Substitutions in a minibinder against an Aspergillus MYND-type domain-containing protein

The target was a MYND-type domain-containing protein from Aspergillus.

Target sequence: MPRNYALLADQSVFPCFLDLPGDYTCPQVGGGKYGCLLLEIISIERFTRLVLRTFDREDFPVTVAFYTGDQGNSLADDPKLKPGNTIAILFPRQHYFLDGTVGVRQEHYGYFKLFPAQLNVLFQLSDEMRSWPGKFATHKKCHGCGKKDKTLLRCAKCGVVAYCDKDCQKAGWEEKGHKKMCKVIADEGFRTLVMKPERMDPIADLSFRMLREAYEFGLRAL

Starting binder sequence: GLENLTEEEREKFARQMSKALKALKKAKEFLEEDPDDEDAKREFISTIGIIAYILYQIIKAAFKN

This is the structural model for those sequences.
């Protein structure tokens, strides 16, 4: 059965850092995976340039250093740029930095998105979404108790899940994990990332595909 | 020492090292086929750097006490 949403556990689309190609890779050397790298931000440093200390899905430490023309200044003021949030980076390569750390040398804006959740919350949400009907049509069944064919009230914050009453809303919020997931489901970048799973092989989303093609066309030399 | 690593940490580091060693093996094979390939040389050296970083992380975890 085709999936309704992208599956973040699918490592062909969302590889770990160690499965990425290296900076100097020709296709023959390793053929590493092009995809979307998901990293949780631990700390944000701004000495000469913006540097993020992160970890990936395998708990591997990953440094993200911004070598944009403004050294990350435009991103530094983004309210989503904070510890505990996730950065998704398109088409990254492994880079070995002079300070002995490893990670991603980010050359251009537009090849990443920030999400307002911890990495484990994103994976948990993705697993729950395996059972969701398409087009976020989750409002036809109570998120708390699972009953359908009832008058349900949508969550005022995200508009996606719905509940029979306040007791079911409390159950959804506290017991079904909605408290952690509500802000993510409401995030337009996240919804765009997951809405067309059959087209994510692995950069099927038009905006991500266009960015990948621009990166591969010749911006690597910059 | 190393006996201080939890089973979970040991499994994690083993997976990380296995991936890095596979990448090194591939880089070595390509370099053996064309020893003058500058990109293959740099990839081989960079992969050694990644392995060194993993070893540093293992030592750091083992001596956290």
């Amino acid at each position: 059965m085709p999936r309704n949403y992208a599956l973040l556990a699918d490592q062909s689309v969302f590889p770990c850092f160690l499965d990425l190609p290296g900076d100097y890779t020709c296709p023959q050397v390793g053929g590493g995976k092009y995809g979307c790298l998901l990293l949780e931000i631990i700390s944000i440093e701004r000495f000469t340039r913006l540097v993020l200390r992160t970890f990936d899905r395998e708990d591997f430490p990953v440094t993200v250093a911004f070598y944009t023309g403004d050294q990350g200044n435009s991103l530094a003021d983004d309210p989503k740029l904070k510890p505990g949030n996730t950065i998704a980076i398109l088409f990254p390569r492994q880079h070995y930095f002079l300070d002995g750390t490893v990670g991603v040398r980010q050359e251009h804006y537009g090849y990443f998105k920030l999400f307002p959740a911890q990495l484990n919350v994103l994976f948990q949400l993705s697993d729950e979404m395996r059972s969701w009907p398409g087009k976020f049509a989750t409002h036809k069944k109570c998120h708390g108790c699972g009953k359908k064919d009832k008058t349900l009230l949508r969550c005022a914050k995200c508009g996606v899940v719905a509940y029979c009453d306040k007791d079911c809303q409390k159950a959804g919020w506290e017991e079904k994990g909605h408290k952690k997931m509500c802000k993510v489901i409401a995030d337009e970048g996240f919804r765009t990332l997951v809405m067309k799973p059959e087209r994510m092989d692995p950069i099927a989303d038009l905006s991500f595909r266009m960015l990948r093609e621009a990166y591969e066309f010749g911006l690597r030399a910059l | 020492g190393l006996e201080n690593l939890t089973e979970e940490e040991r499994e994690k580091f083993a997976r990380q090292m296995s991936k890095a060693l596979k990448a090194l093996k591939k880089a070595k094979e390509f370099l053996e086929e064309d020893p003058d390939d500058e990109d293959a040389k740099r990839e081989f050296i960079s992969t050694i750097g990644i392995i060194a970083y993993i070893l540093y992380q293992i030592i750091k975890a083992a001596f956290k006490n």

All structures and outcomes were obtained by computation, and none was measured experimentally.

The first mutant, Y56K, left predicted binding essentially unchanged. Binder Y56, in helix 2, had no persistent contact, and the lysine only grazed target G100, suggesting a peripheral position. The salt bridge to target E58 passed from binder R15 to K19. The starting design remained the running best.

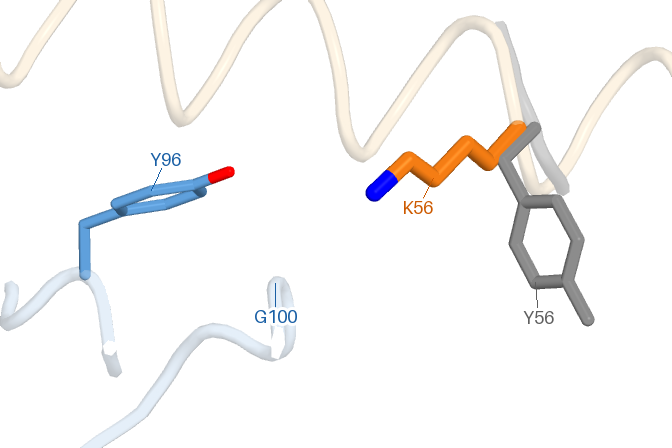
Y56K near target Y96 and G100, with the old side chain in gray, the new one in orange and target residues in blue. Throughout, dashed lines are the polar contacts of just the one model drawn; a bond that most other predictions lack is treated as absent in the text.

Y53F/I54P was strongly disfavored by the calculation and was dropped. In helix 2, Y53 had lain against target F60, P61, T101 and V102, and I54 against L18 and F60, but the mutant could not be placed reliably. Proline lacks the amide hydrogen that a helix needs, making it a likelier cause than the missing tyrosine hydroxyl, although the two were not separated.

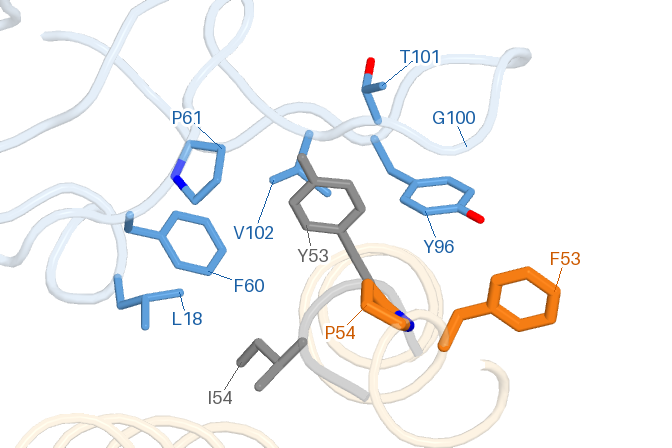
Y53F/I54P overlaid on the earlier pose, with target L18, F60, P61, T101 and V102.

E43Q/I50L improved predicted binding and became the running best. Binder E43 had hydrogen-bonded to target T25, whereas the glutamine bonded to the backbone of Y24 and packed against both residues. Further along helix 2, I50 had rested on target Q94, while leucine reached the hydrophobic L18 and V102. Binder F30 lost its contact with target V29. A neutral amide beside an acidic target loop and better nonpolar packing were both plausible benefits, and neither could be credited alone.

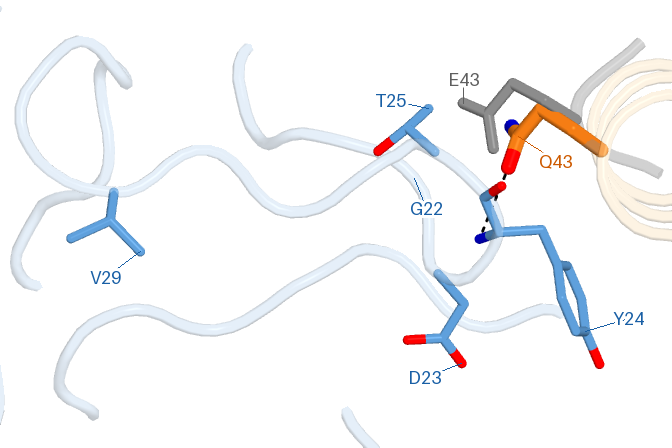
E43Q beside target G22, D23, Y24, T25 and V29.

Y53N produced a large predicted loss and was not kept. The binder's tyrosine had covered target F60, T101 and V102, and with asparagine no dependable binding mode emerged. In this background, the small polar side chain may have been unable to replace the ring's packing.

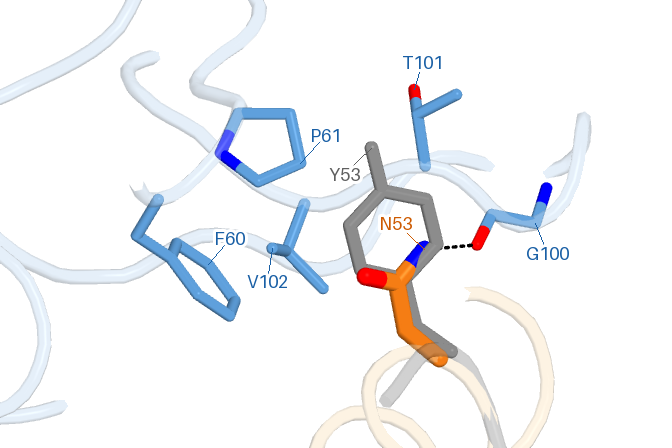
Y53N with target F60, P61, G100, T101 and V102.

Q43E/Y53V also ranked far below the running best. The glutamate traded the hydrogen bond to the target Y24 backbone for one to T25 and touched V29. Valine at 53 kept target F60 and V102 but did not reach T101. Binder Q16 left target F60 and bonded to the E58 backbone, and binder F30 regained V29. The restored charge, the smaller side chain or both could have been responsible.

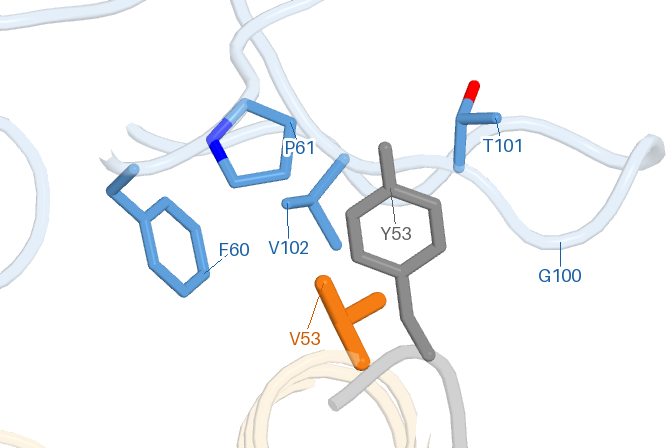
Y53V with target F60, P61, T101 and V102.

Predicted binding was sharply reduced by K12L/K19H, in helix 1. Binder K12 had formed a salt bridge with target D59, while K19 had paired with D19 and E58 and packed against L18. The mutant had no trustworthy placement. Leucine is uncharged and histidine mostly so, which suggested a loss of attraction to this acidic surface.

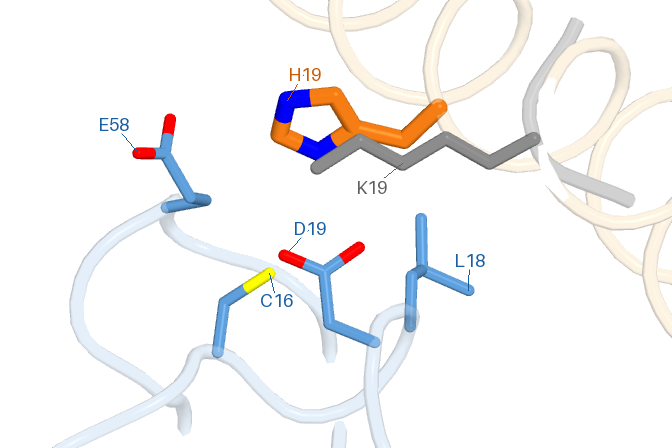
K19H near target C16, L18, D19 and E58.

K12L/K19R was likewise predicted to be very harmful, and its position on the target was uncertain. Arginine preserved a positive charge that could in principle pair with target D19 or E58. Suspicion therefore fell on the shared K12L, which removed the partner of target D59, although arginine might also have fitted poorly.

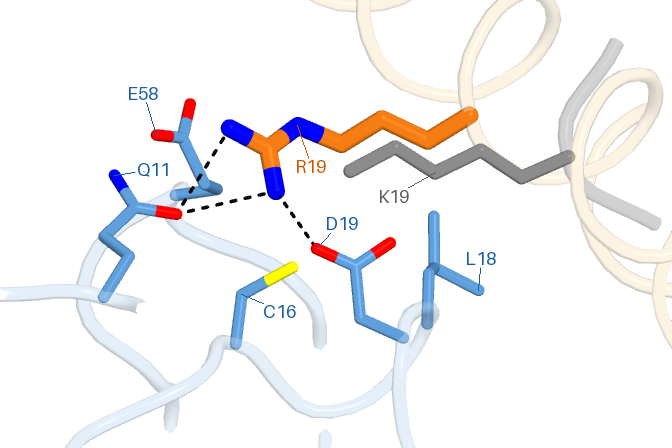
K19R near target C16, L18, D19 and E58.

R42M/I54V was favored by the calculation and was carried forward. Both side chains kept their partners, with methionine against target Y24 and valine against target F60. Binder K19 gained a contact with target C16, and binder F30 returned to V29. Methionine offers a flexible, nonpolar surface to an aromatic ring, and the smaller valine may have let the helix settle differently, but their contributions were not resolved by this mutant.

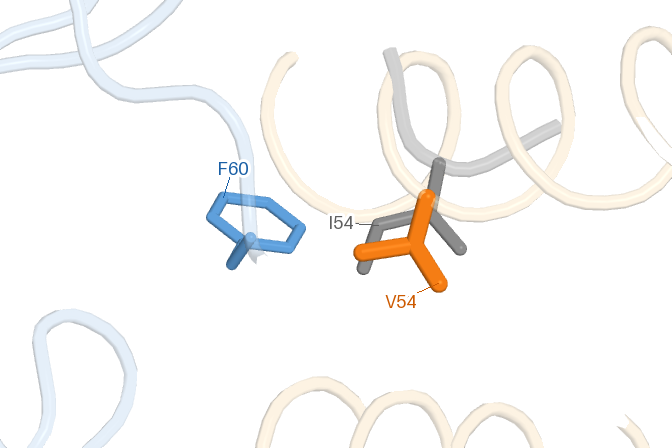
I54V beside target F60.

A large predicted loss followed L50F, which was discarded. The binder's leucine had fitted against target L18 and V102, whereas the phenylalanine mutant yielded no reliable complex. The site probably lacked room for a rigid aromatic ring, despite its hydrophobic character.

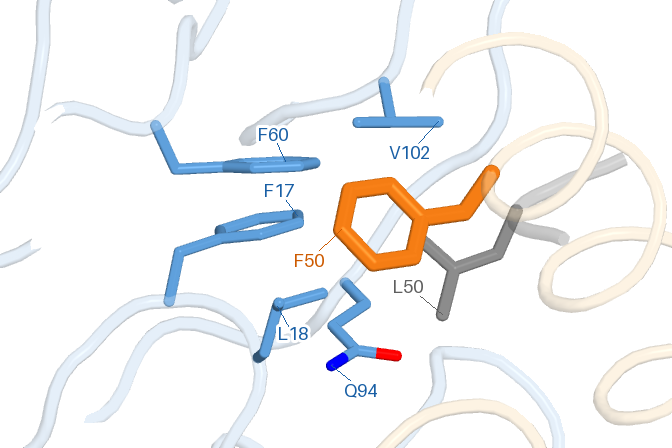
L50F overlaid on the earlier pose, with target F17, L18, F60, Q94 and V102.

Q43E/Q57E ranked much lower, and both glutamines were retained. Binder residue 43 still touched target G22 and T25 and bonded to the Y24 backbone, and residue 57 still lay on target P61, so the contacts did not explain the result. Repulsion was a possibility, since the added negative charges faced stretches of the target containing D23, E58 and D59.

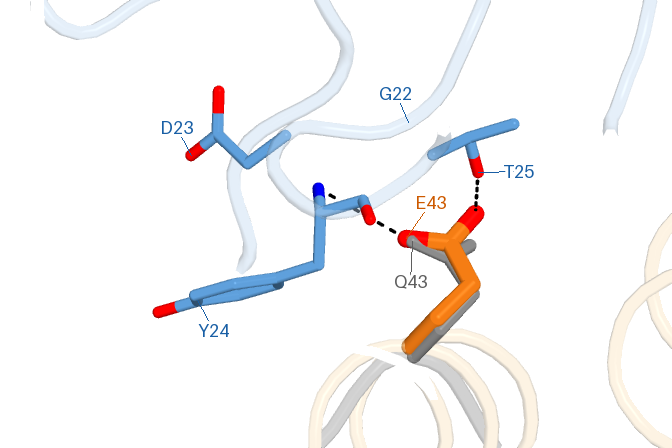
Q43E beside target G22, D23, Y24 and T25.

The calculation strongly disfavored K12E/D39V, for which no credible placement was found. The first substitution reversed the charge facing target D59, and the second replaced a helix 2 aspartate that only brushed target Y24. Turning a salt bridge into a repulsion seemed the likelier cause, consistent with the K12L mutants, although D39V was not tested alone.

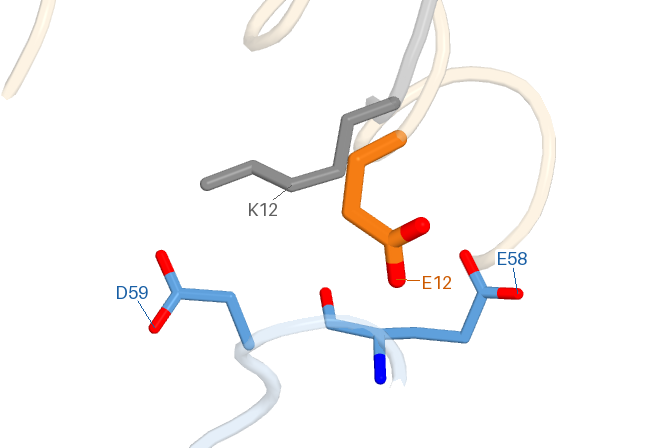
K12E overlaid on the earlier pose, with target E58 and D59.

Y53N, now made in the design carrying R42M/I54V, gave a predicted gain and became the running best. The asparagine gave up the tyrosine's contact with target F60, kept T101 and V102, and hydrogen-bonded to the backbone of G100. Binder L50 gained target Q94 and V54 gained L18, while binder Q16 lost F60. The same substitution had ranked far lower before R42M/I54V, so its predicted effect depended on context. The adjacent, smaller V54 may have allowed an approach in which the short amide could reach the target loop.

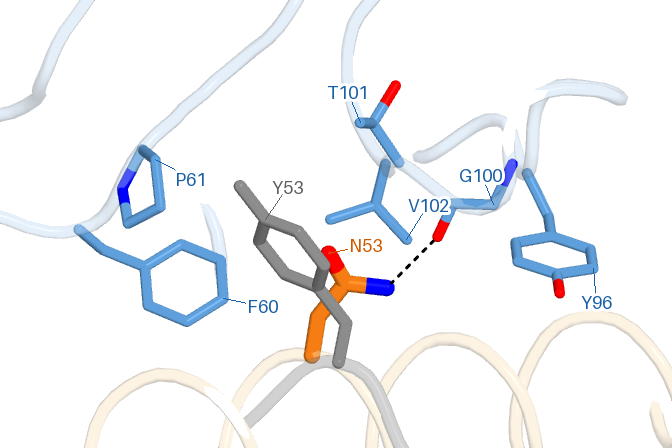
Y53N with target F60, Y96, G100, T101 and V102.

K19I/D39F greatly reduced predicted binding and left the arrangement of the complex in doubt. Isoleucine could not maintain the salt bridge from binder K19 to target D19, and phenylalanine added bulk where D39 had only skimmed target Y24. Either could have caused the loss, and neither was kept.

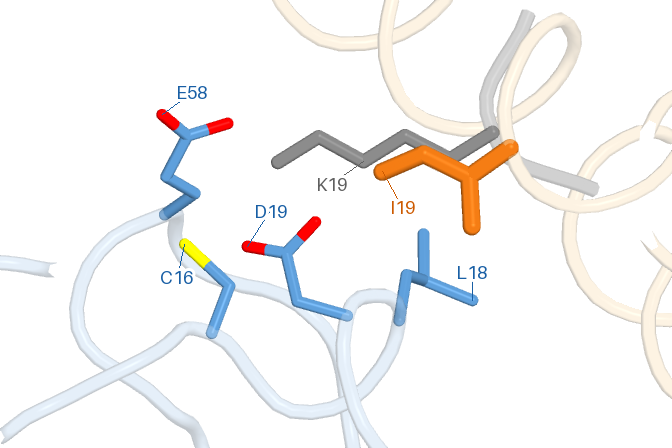
K19I overlaid on the earlier pose, with target C16, L18, D19 and E58.

A40N ranked below the running best. Neither side chain at this helix 2 position made a lasting target contact, but binder K26 lost target G30 and binder F30 lost T25. The effect was presumably indirect, perhaps because asparagine supports a helix less well than alanine and shifted this end of the binder.

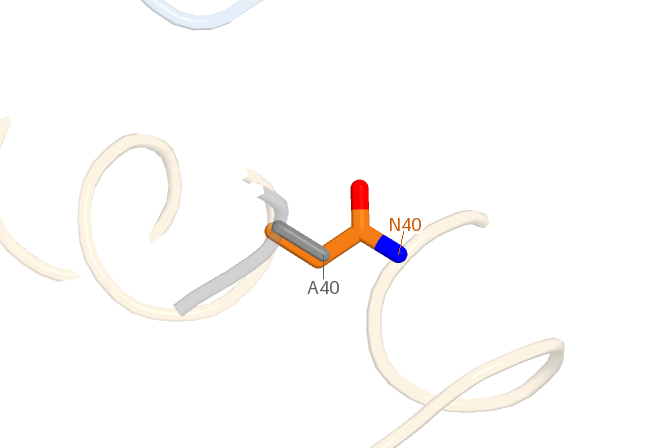
A40N, with no target residue close enough to be drawn.

Y56K was predicted to be harmful in the current background, and tyrosine stayed. As before, lysine made only a glancing contact with target G100, where tyrosine had none. This time binder L50 and V54 both lost target L18, suggesting that a peripheral change had disturbed the central packing.

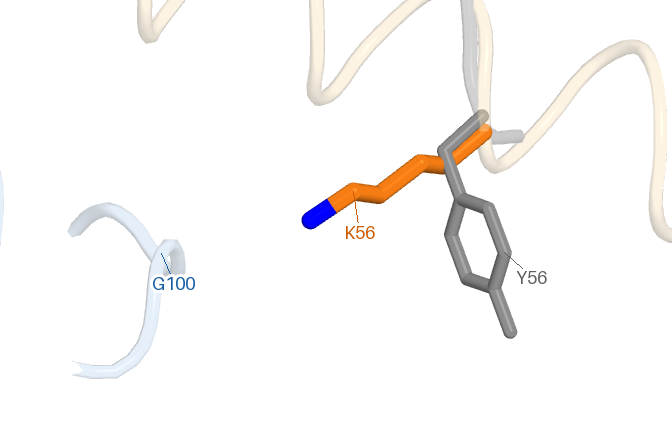
Y56K near target G100.

F30A/L50V brought a predicted loss and was set aside. Alanine in helix 1 abandoned the contacts of binder F30 with target T25 and V29, and valine barely reached target L18, Q94 and V102, against which L50 had packed. Binder K26 also lost target G30, and N53 lost T101. Both substitutions removed nonpolar surface, which probably loosened the fit.

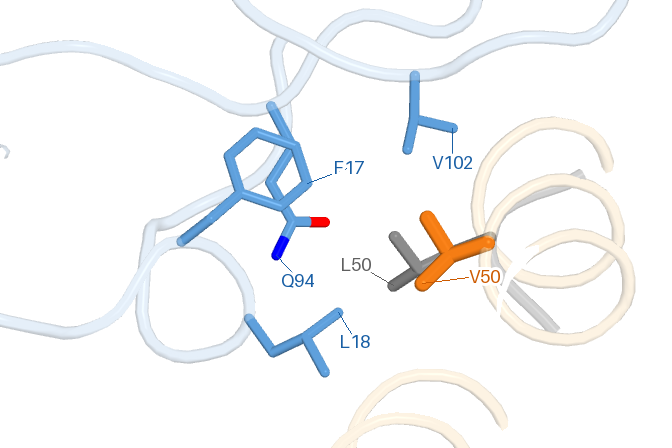
L50V with target F17, L18, Q94 and V102.

M42K/L50I was predicted to be roughly harmless, and the running best was unchanged. Lysine packed against target Y24 as methionine had, presumably through its aliphatic stem. Isoleucine kept target Q94 and V102 but not L18, and binder N53 lost T101. These similarly sized replacements appeared to be tolerated, although opposing effects could have cancelled.

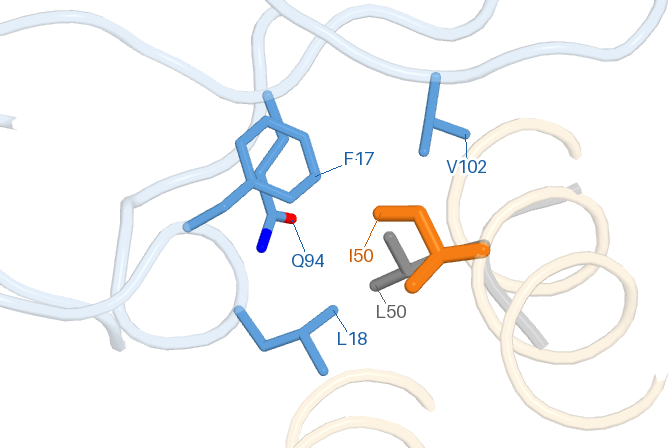
L50I with target F17, L18, Q94 and V102.

The reversion M42R reduced predicted binding and was not adopted. Arginine still lay against target Y24, but binder K26 lost target G30 and binder F30 lost T25. This single substitution supported methionine over arginine in this background. Because lysine had been tolerated alongside L50I, the bulky guanidinium group seemed a likelier explanation than positive charge itself.

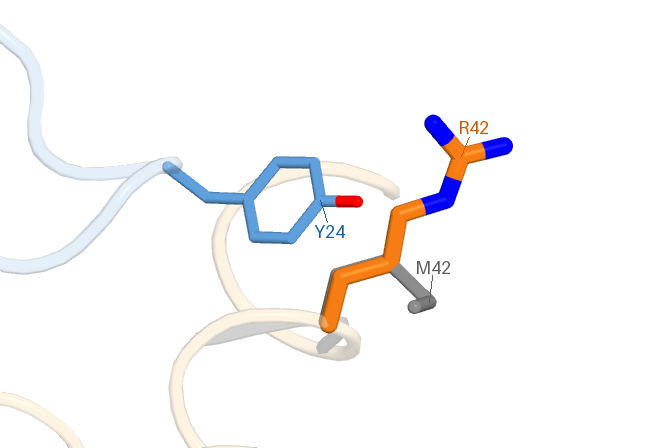
M42R beside target Y24.

The best design overall carried R42M/E43Q/I50L/Y53N/I54V. It ranked far higher than the starting design, and its interface was predicted with confidence.

Final binder sequence: GLENLTEEEREKFARQMSKALKALKKAKEFLEEDPDDEDAKMQFISTIGLIANVLYQIIKAAFKN

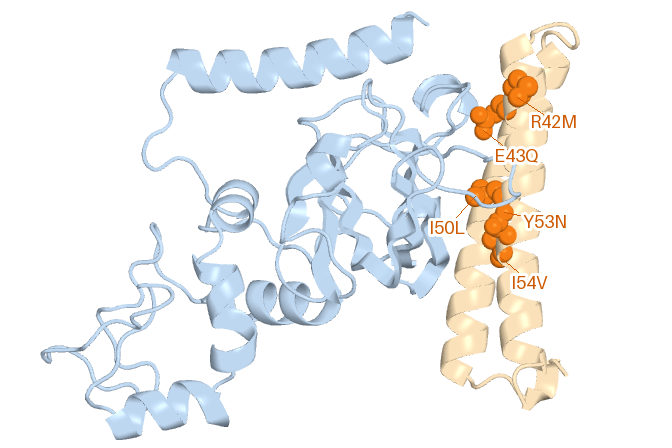
The final complex, with the target in pale blue, the binder in pale orange and the side chains that differ from the start as orange spheres.

Taken together, the predictions favored a binder with basic residues facing the target's acidic surface and moderately sized aliphatic residues on its hydrophobic patch. In helix 1, K12, R15 and K19 paired with target D59, E58 and D19, respectively, and Q16 bonded to the E58 backbone. In helix 2, L50 and V54 covered target L18, F60, Q94 and V102, with Q57 on P61. A short amide at 53, bonded to the target G100 backbone, was favored only once M42 and V54 were present. The target region from G22 to G30 was best served by methionine at 42, a neutral hydrogen-bonding glutamine at 43, and the packing of binder F30 and K26.

The calculation disfavored an aromatic ring at 50, arginine at 42 and, in the final background, asparagine at 40 and lysine at 56. Paired substitutions, in which the cause was less certain, also argued against replacing K12 or K19, placing glutamate at 43 or 57, introducing proline into helix 2, and shrinking the side chains at 30 and 50.